Interviewer: The target is a DUF3168 domain-containing protein from Halomonadaceae.

Its sequence is: MLNLLNTVKGHLDQGGLFDGWSVVFYRWYDDDTAADAPPTVLIRPDGGGTSDQYGQRPDVVIAAMGAVNDPVTPGDLMQAVKLYLLEHFSAPQIVNFEILGDVAGPMMSANGRPVYQLNVRCWTENL

The starting minibinder is: SRELSEAVLRAVEKRGEVKFPGGIVLKYNPAKLVPEDIDYIPLEDEDGSIYYIEAEELAKVLRQQ

Modelled complex:
């Protein structure tokens, strides 16, 4: 799992998508006291995934939390993530990225920060 | 359990880093620890990205070493 998340991040980084963003894995914290805290991207597993005779299909969540009163910036980032994965649909050890649904959001954090989320199924090789 | 998380945290503090299967090495970043939520241990990669790893998962990794 950790290698998968690192691979997903590395693939998206080749597109320059996370320039100016903090990237965290597995968990993030909604900090209401850090007025200058950078906007944050979360990459986490969305469950055990499904295995079949052709490979594993772990699901990954990619999410962006923006600044209070700025829903556009995180929304634009997550649309760019979706489009990048549609265009660059494979990576090392990942045969295909499958977009599950669409970019969800804005959702509001407890402290009023806008959040957008994308669910991605990673079709992995067993090697 | 809190006891497991405290034991894992002490082990990670002593080692300074954790080597994972597949060759990834992450460094402990104590400045990112949330004291109210020690079930998640902050480990940092070379790019400065933070992995908040469950202490229970780290315990499994550390037992294999």
């Amino acid at each position: 799992m950790l290698n998968l998340l690192n691979t997903v991040k590395g693939h998206l980084d080749q597109g320059g998508l996370f320039d100016g963003w903090s990237v965290v894995f597995y968990r993030w914290y909604d900090d209401d006291t850090a007025a200058d805290a950078p906007p944050t991207v979360l990459i986490r597993p969305d469950g055990g995934g499904t295995s079949d005779q052709y490979g594993q299909r772990p699901d990954v969540v990619i999410a962006a939390m923006g600044a209070v009163n700025d829903p556009v910036t995180p929304g634009d980032l997550m649309q760019a993530v979706k489009l990048y994965l549609l265009e660059h649909f494979s990576a090392p050890q990942i045969v295909n990225f499958e977009i599950l649904g669409d970019v969800a959001g804005p959702m509001m954090s407890a402290n009023g920060r806008p959040v957008y989320q994308l669910n991605v199924r990673c079709w992995t090789e067993n090697l | 359990s809190r006891e497991l998380s405290e034991a894992v945290l002490r082990a990670v503090e002593k080692r300074g880093e954790v080597k994972f299967p597949g060759g990834i090495v992450l460094k402990y970043n104590p400045a990112k620890l949330v004291p109210e939520d020690i079930d998640y241990i902050p480990l940092e990669d070379e790019d400065g990205s933070i992995y908040y790893i469950e202490a229970e998962e780290l315990a499994k990794v550390l037992r294999q070493q």

Every structure and binding effect we discuss is a computational prediction rather than a measurement.

What does the binder change p.Ile50Leu, in strand 4, do?

Designer: It is expected to reduce affinity, so the starting design remains the reference, our best so far. Binder Ile50 pairs its backbone with target Val23 and Phe25, whereas the leucine design cannot be placed reliably. Isoleucine branches close to the backbone, which favors strands and may support that pairing.

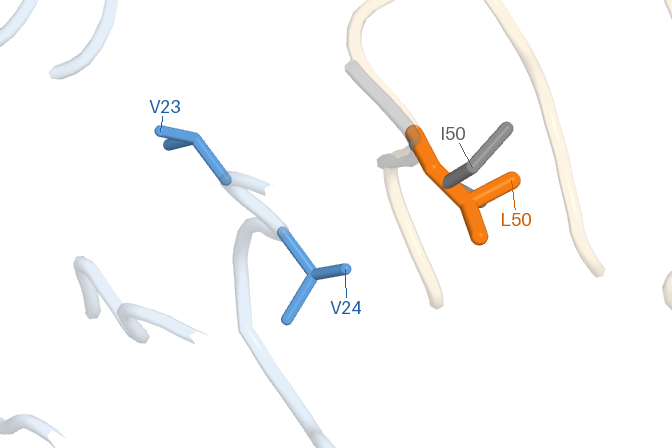
The change p.Ile50Leu beside target Val23 and Val24, with the old side chain gray, the new one orange and target residues blue. Only one of the repeated predictions is pictured each time, with dashes for its possible hydrogen bonds; the description keeps to bonds found in a majority of the models.

Interviewer: What about p.Ile50Val with p.Tyr51Met?

Designer: That design is far inferior by the score, and its binding position is uncertain. In the reference, binder Tyr51 rests against target Leu2, Phe25 and Tyr26 and hydrogen bonds to Asn6. Methionine lacks both ring and hydroxyl, while valine keeps the branching at 50, but their effects cannot be separated.

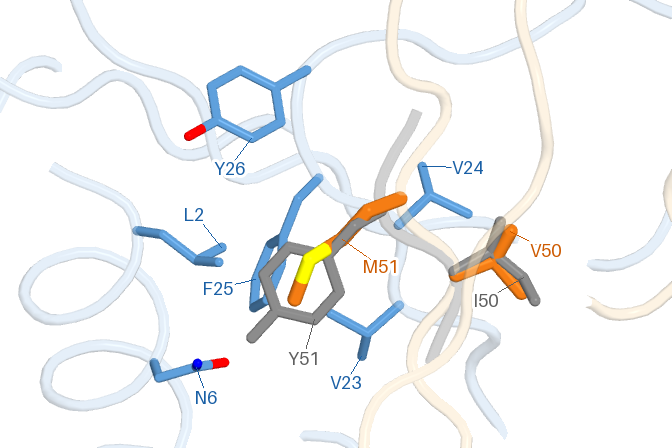
The changes p.Ile50Val and p.Tyr51Met with target Leu2, Asn6 and Val23 through Tyr26.

Interviewer: And p.Ser49Asn in strand 4, with p.Lys60Glu in helix 2?

Designer: This is expected to be a weaker binder. Binder Ser49 touches target Val23 and Phe25; asparagine keeps Phe25, leaves Val23 and hydrogen bonds to Lys9. Binder Asp47 loses its salt bridge to that lysine, though it also escapes the like charge of target Asp13. The trade may be unfavorable. Position 60 has no lasting contact either way, but could still contribute.

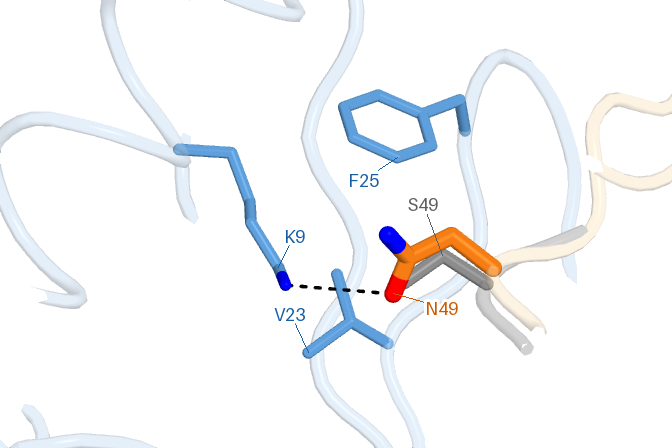
The change p.Ser49Asn with target Lys9, Val23 and Phe25.

Interviewer: How does p.Ser49Arg fare?

Designer: It is expected to reduce affinity greatly, and no dependable docking emerges. Where the small serine fits against target Val23 and Phe25, arginine may be too bulky, and it could bring positive charge near target Lys9.

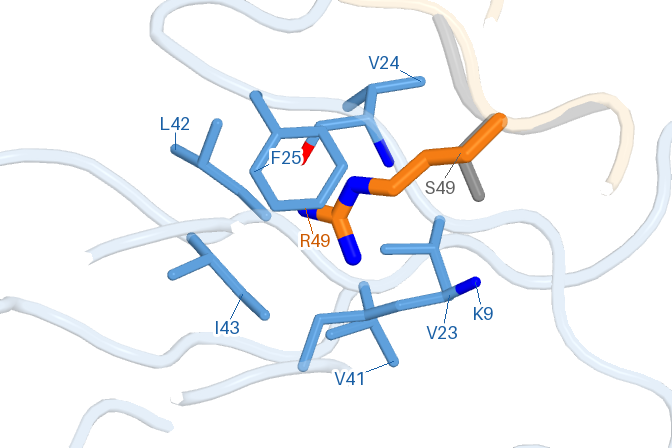
The change p.Ser49Arg, overlaid on the reference pose, with target Lys9, Val23 through Phe25 and Val41 through Ile43.

Interviewer: What happens with p.Asp37Asn, in a binder loop?

Designer: By the score, it is far inferior. Binder Asp37 forms a salt bridge with target Arg27 and both touches and hydrogen bonds to Tyr29. With asparagine, the model finds no convincing placement. The two side chains are nearly the same shape, so the negative charge probably matters.

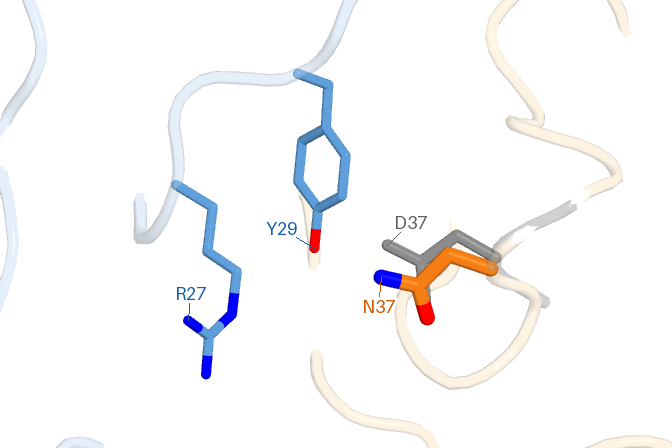
The change p.Asp37Asn with target Arg27 and Tyr29.

Interviewer: And p.Ile24Asp, in strand 2?

Designer: A much weaker binder is expected. Binder Ile24 lies against Leu2, Asn3 and Asn6 on a target helix, while the aspartate design has no reliable pose. Pressing a charge against leucine would probably cost it favorable interactions with water.

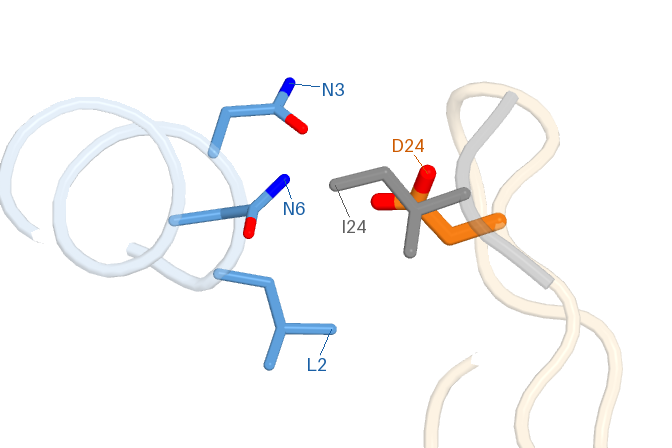
The change p.Ile24Asp with target Leu2, Asn3 and Asn6.

Interviewer: What comes of p.Val34Glu together with p.Tyr51Glu?

Designer: The pair is expected to reduce affinity sharply, and the complex becomes uncertain. Binder Val34, in a loop, normally leans on target Tyr29, and binder Tyr51 covers a largely hydrophobic patch. Glutamate seems poorly suited to either surface, though I cannot apportion the loss.

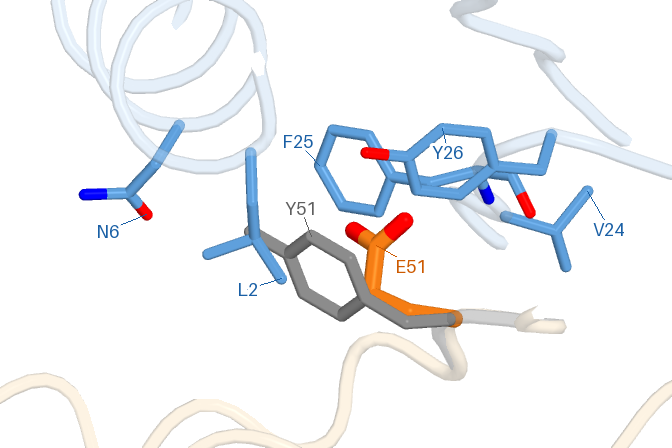
The change p.Tyr51Glu, overlaid on the reference pose, with target Leu2, Asn6 and Val24 through Tyr26.

Interviewer: How does p.Ile24Asn compare with the reference?

Designer: It is inferior by the score. Asparagine still touches target Leu2 and now hydrogen bonds to Asn3, but loses isoleucine's contact with Asn6. A neutral polar group seems better tolerated than aspartate, yet its hydrogen bond apparently cannot replace the hydrophobic fit.

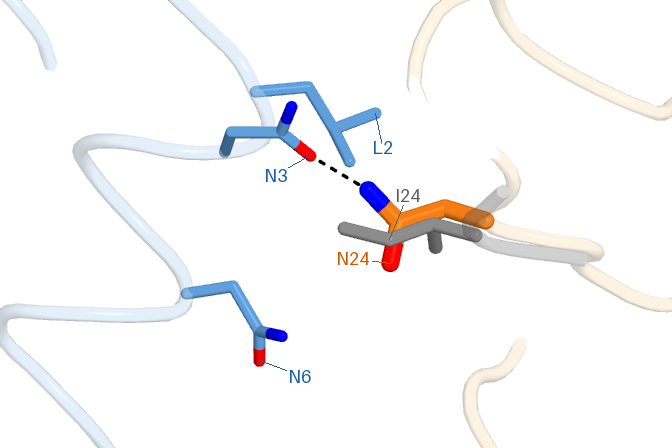
The change p.Ile24Asn with target Leu2, Asn3 and Asn6.

Interviewer: What does p.Asp37Tyr do?

Designer: It is expected to give a weaker binder. Tyrosine stays against target Tyr29, but the hydrogen bond to that residue and the salt bridge to Arg27 disappear. As with asparagine, the missing charge is the likely cost, perhaps softened here by the ring's contact.

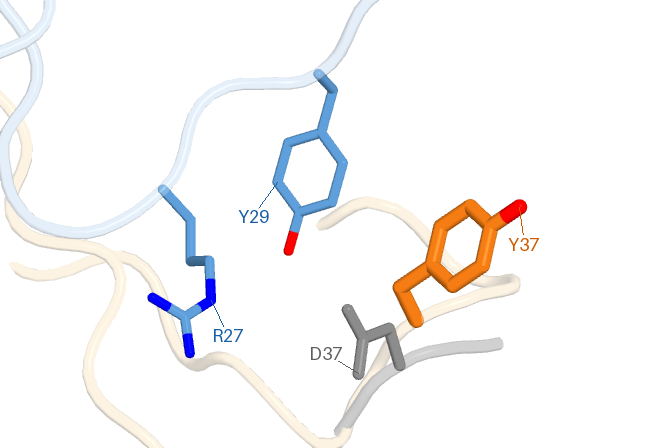
The change p.Asp37Tyr with target Arg27 and Tyr29.

Interviewer: And p.Ile24Ala with p.Ile53Val?

Designer: Together they are expected to reduce affinity. Binder Ala24 only grazes target Leu2 and Asn3, and in strand 4, binder Val53 scarcely reaches target Tyr26, which isoleucine rests against. Both side chains are shorter, and either loss of contact could account for the result.

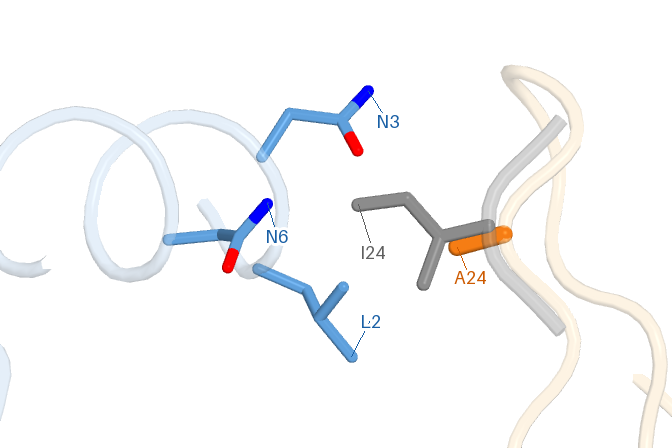
The change p.Ile24Ala with target Leu2, Asn3 and Asn6.

Interviewer: What is the result of p.Ile50Glu?

Designer: The design is inferior by the score. Glutamate touches target Val24 and keeps the backbone pairing with Phe25, but not with Val23. Binder Asp47 also loses its salt bridge to target Lys9 and its proximity to Asp13. Like leucine, glutamate may hold this strand in shape less well than isoleucine.

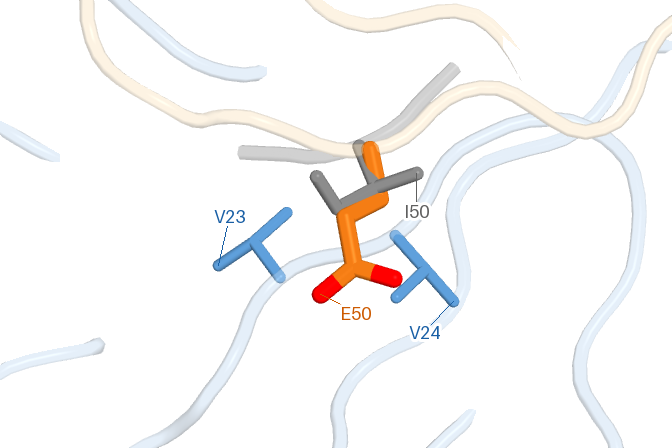
The change p.Ile50Glu with target Val23 and Val24.

Interviewer: How about p.Val34Ile with p.Tyr51Arg?

Designer: This is expected to be a far weaker binder, and it has no trustworthy placement. Arginine brings charge to where tyrosine meets target Leu2, Phe25 and Tyr26, while isoleucine adds bulk where valine meets target Tyr29. Either could disturb the fit.

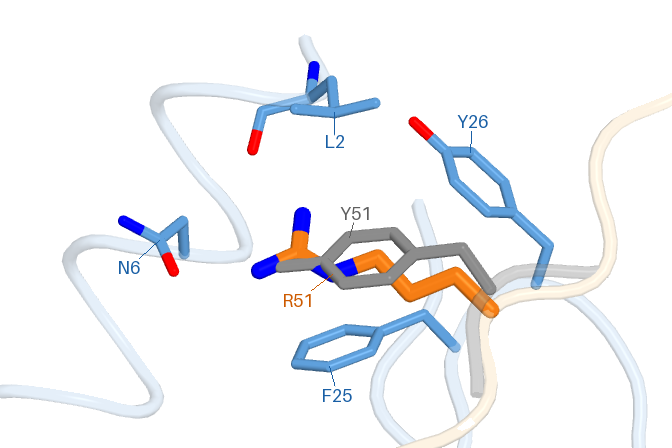
The change p.Tyr51Arg, overlaid on the reference pose, with target Leu2, Asn6, Phe25 and Tyr26.

Interviewer: What does p.Tyr40Arg do, in strand 3?

Designer: It is expected to reduce affinity greatly. Binder Tyr40 lies against target Arg27, and with arginine the model cannot settle on an arrangement. Aromatic rings pair well with arginine's flat, positive end, whereas a second arginine probably repels it.

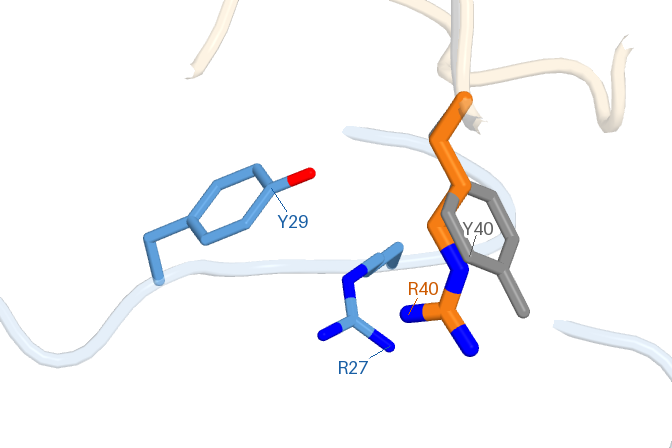
The change p.Tyr40Arg, overlaid on the reference pose, with target Arg27 and Tyr29.

Interviewer: And p.Tyr40Trp?

Designer: That is expected to enhance affinity, and the design becomes the reference. Tryptophan meets target Arg27 just as tyrosine does, so the contacts alone do not explain the gain. Its broader, electron-rich ring may be a better partner for the positive charge.

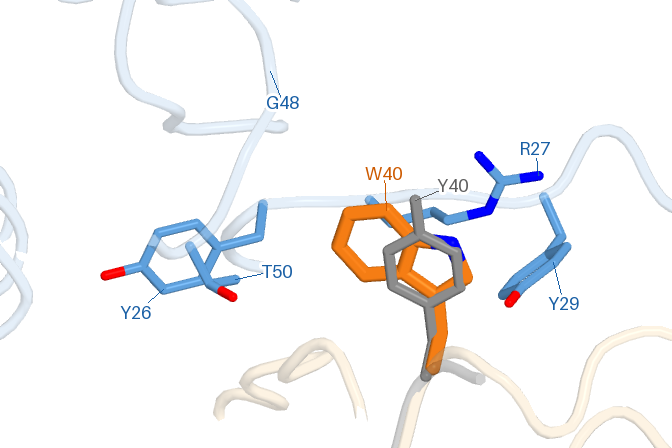
The change p.Tyr40Trp with target Tyr26, Arg27, Tyr29, Gly48 and Thr50.

Interviewer: With Trp40 in the binder, what about p.Leu26Phe in strand 2?

Designer: It is far inferior by the score. Binder Leu26 only brushes target Leu2. Phenylalanine instead meets target Met107, the binder shifts position, and its Ile24 loses contact with target Asn6. The larger ring seems to gain its contact at the expense of the existing fit.

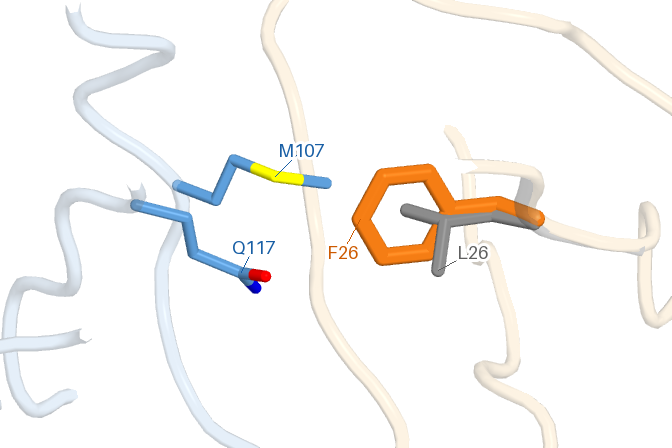
The change p.Leu26Phe, with the reference binder overlaid on the variant, near target Met107 and Gln117.

Interviewer: What happens with p.Pro35Glu and p.Tyr51Phe?

Designer: A stronger binder is expected, and both changes join Trp40 in the reference. Binder Phe51 keeps the ring contacts with target Leu2, Phe25 and Tyr26 but gives up the hydrogen bond to Asn6, suggesting that the hydroxyl is dispensable. Binder Ser49 also loses a hydrogen bond it makes to target Lys9 in the previous reference. Loop position 35 has no persistent contact before or after. These contacts do not explain the gain, and neither change can take sole credit.

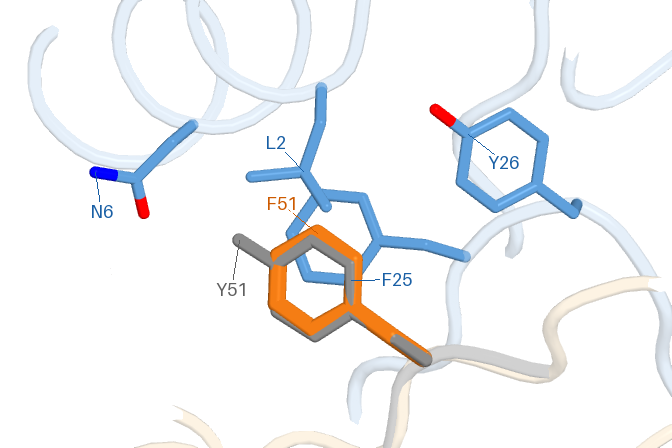
The change p.Tyr51Phe with target Leu2, Asn6, Phe25 and Tyr26.

Interviewer: How does p.Leu26Gln fare?

Designer: It is expected to reduce affinity sharply, leaving the binding position unresolved. Leucine's faint contact with target Leu2 hardly explains that. Since phenylalanine also fares badly, leucine's size and hydrophobicity may both help shape the binder itself.

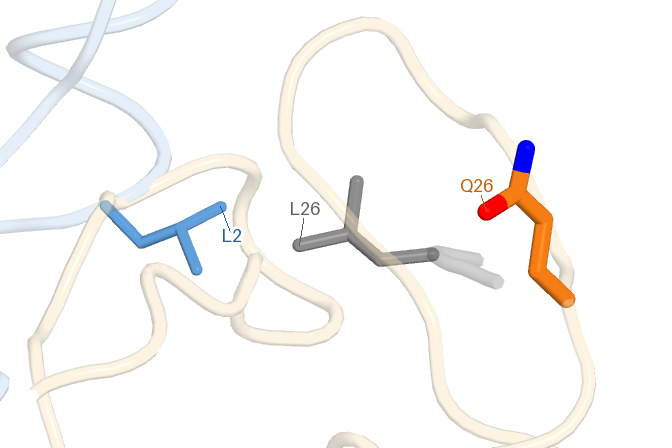
The change p.Leu26Gln, overlaid on the reference pose, with target Leu2.

Interviewer: What about p.Phe51Trp?

Designer: This design is superior by the score and becomes the reference. Tryptophan retains target Leu2, Phe25 and Tyr26 and also reaches Leu5 and Asn6, probably filling the patch more completely. Elsewhere, binder Glu54 gains a backbone hydrogen bond to target Thr50, and binder Glu57 meets target Ser51. Binder Asp45 loses a salt bridge to target Lys9, which the gains apparently outweigh.

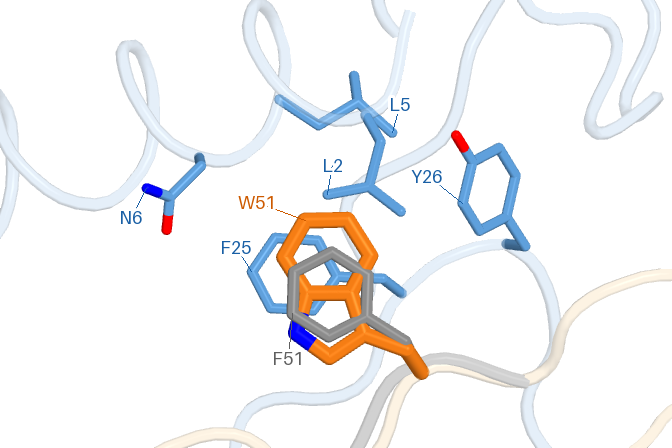
The change p.Phe51Trp with target Leu2, Leu5, Asn6, Phe25 and Tyr26.

Interviewer: And p.Val34Leu with p.Tyr52Phe?

Designer: That is expected to be a much weaker binder, so the reference stands. Binder Leu34 touches target Arg27 as well as Tyr29. In strand 4, binder Phe52 keeps its backbone pairing with target Phe25 and its contact with Arg27, but loses Tyr29. Binder Asp37 also loses its hydrogen bond and packing with that tyrosine. Disruption around target Tyr29 is the likely cause, though either change could be responsible.

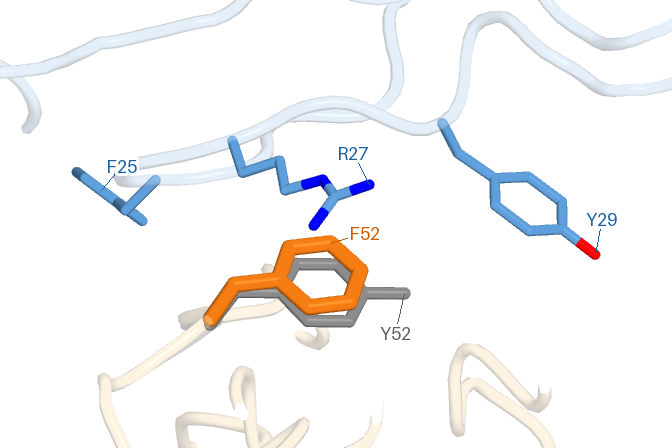
The change p.Tyr52Phe with target Phe25, Arg27 and Tyr29.

Interviewer: Which design is best overall?

Designer: The one carrying p.Pro35Glu, p.Tyr40Trp and p.Tyr51Trp. It is far superior to the starting design by the score, and its interface is predicted with confidence.

Its sequence is: SRELSEAVLRAVEKRGEVKFPGGIVLKYNPAKLVEEDIDWIPLEDEDGSIWYIEAEELAKVLRQQ

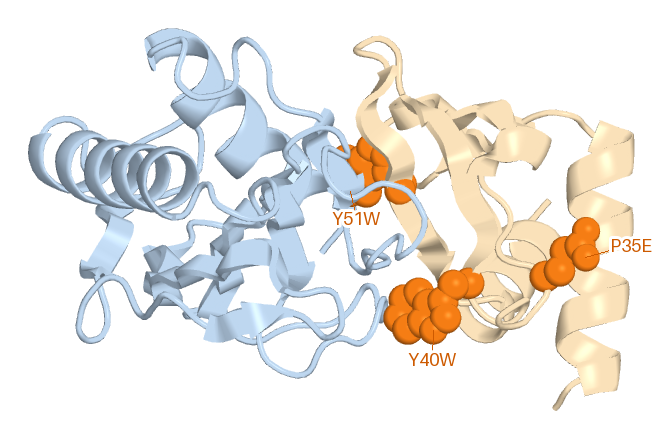
The whole final complex, with the target pale blue, the binder pale orange and the side chains that differ from the start as orange spheres.

Interviewer: What does this target want from a binder?

Designer: The predictions favor a strand that pairs with the backbone of target Val23 and Phe25, with a small serine at binder position 49 and isoleucine at 50. They favor a large aromatic at 51, with tryptophan the best of those tried, to span target Leu2, Leu5, Asn6, Phe25 and Tyr26. Binder Phe20, Ile24 and Ile53 add hydrophobic contacts around that patch.

Around target Arg27 and Tyr29, they favor tryptophan at binder position 40 and negatively charged aspartate at 37, with Val34 and Tyr52 retained, although those two are changed only in combinations. At the edges of the best design, binder Asp47 pairs with target Lys9, while binder Trp40, Ile53, Glu54 and Glu57 gather around target Thr50.

The predictions argue against polar residues at binder position 24, removing the charge at 37, arginine at 40 or 49, and probably any charge at 51. They also favor keeping binder Leu26, however little of the target it touches.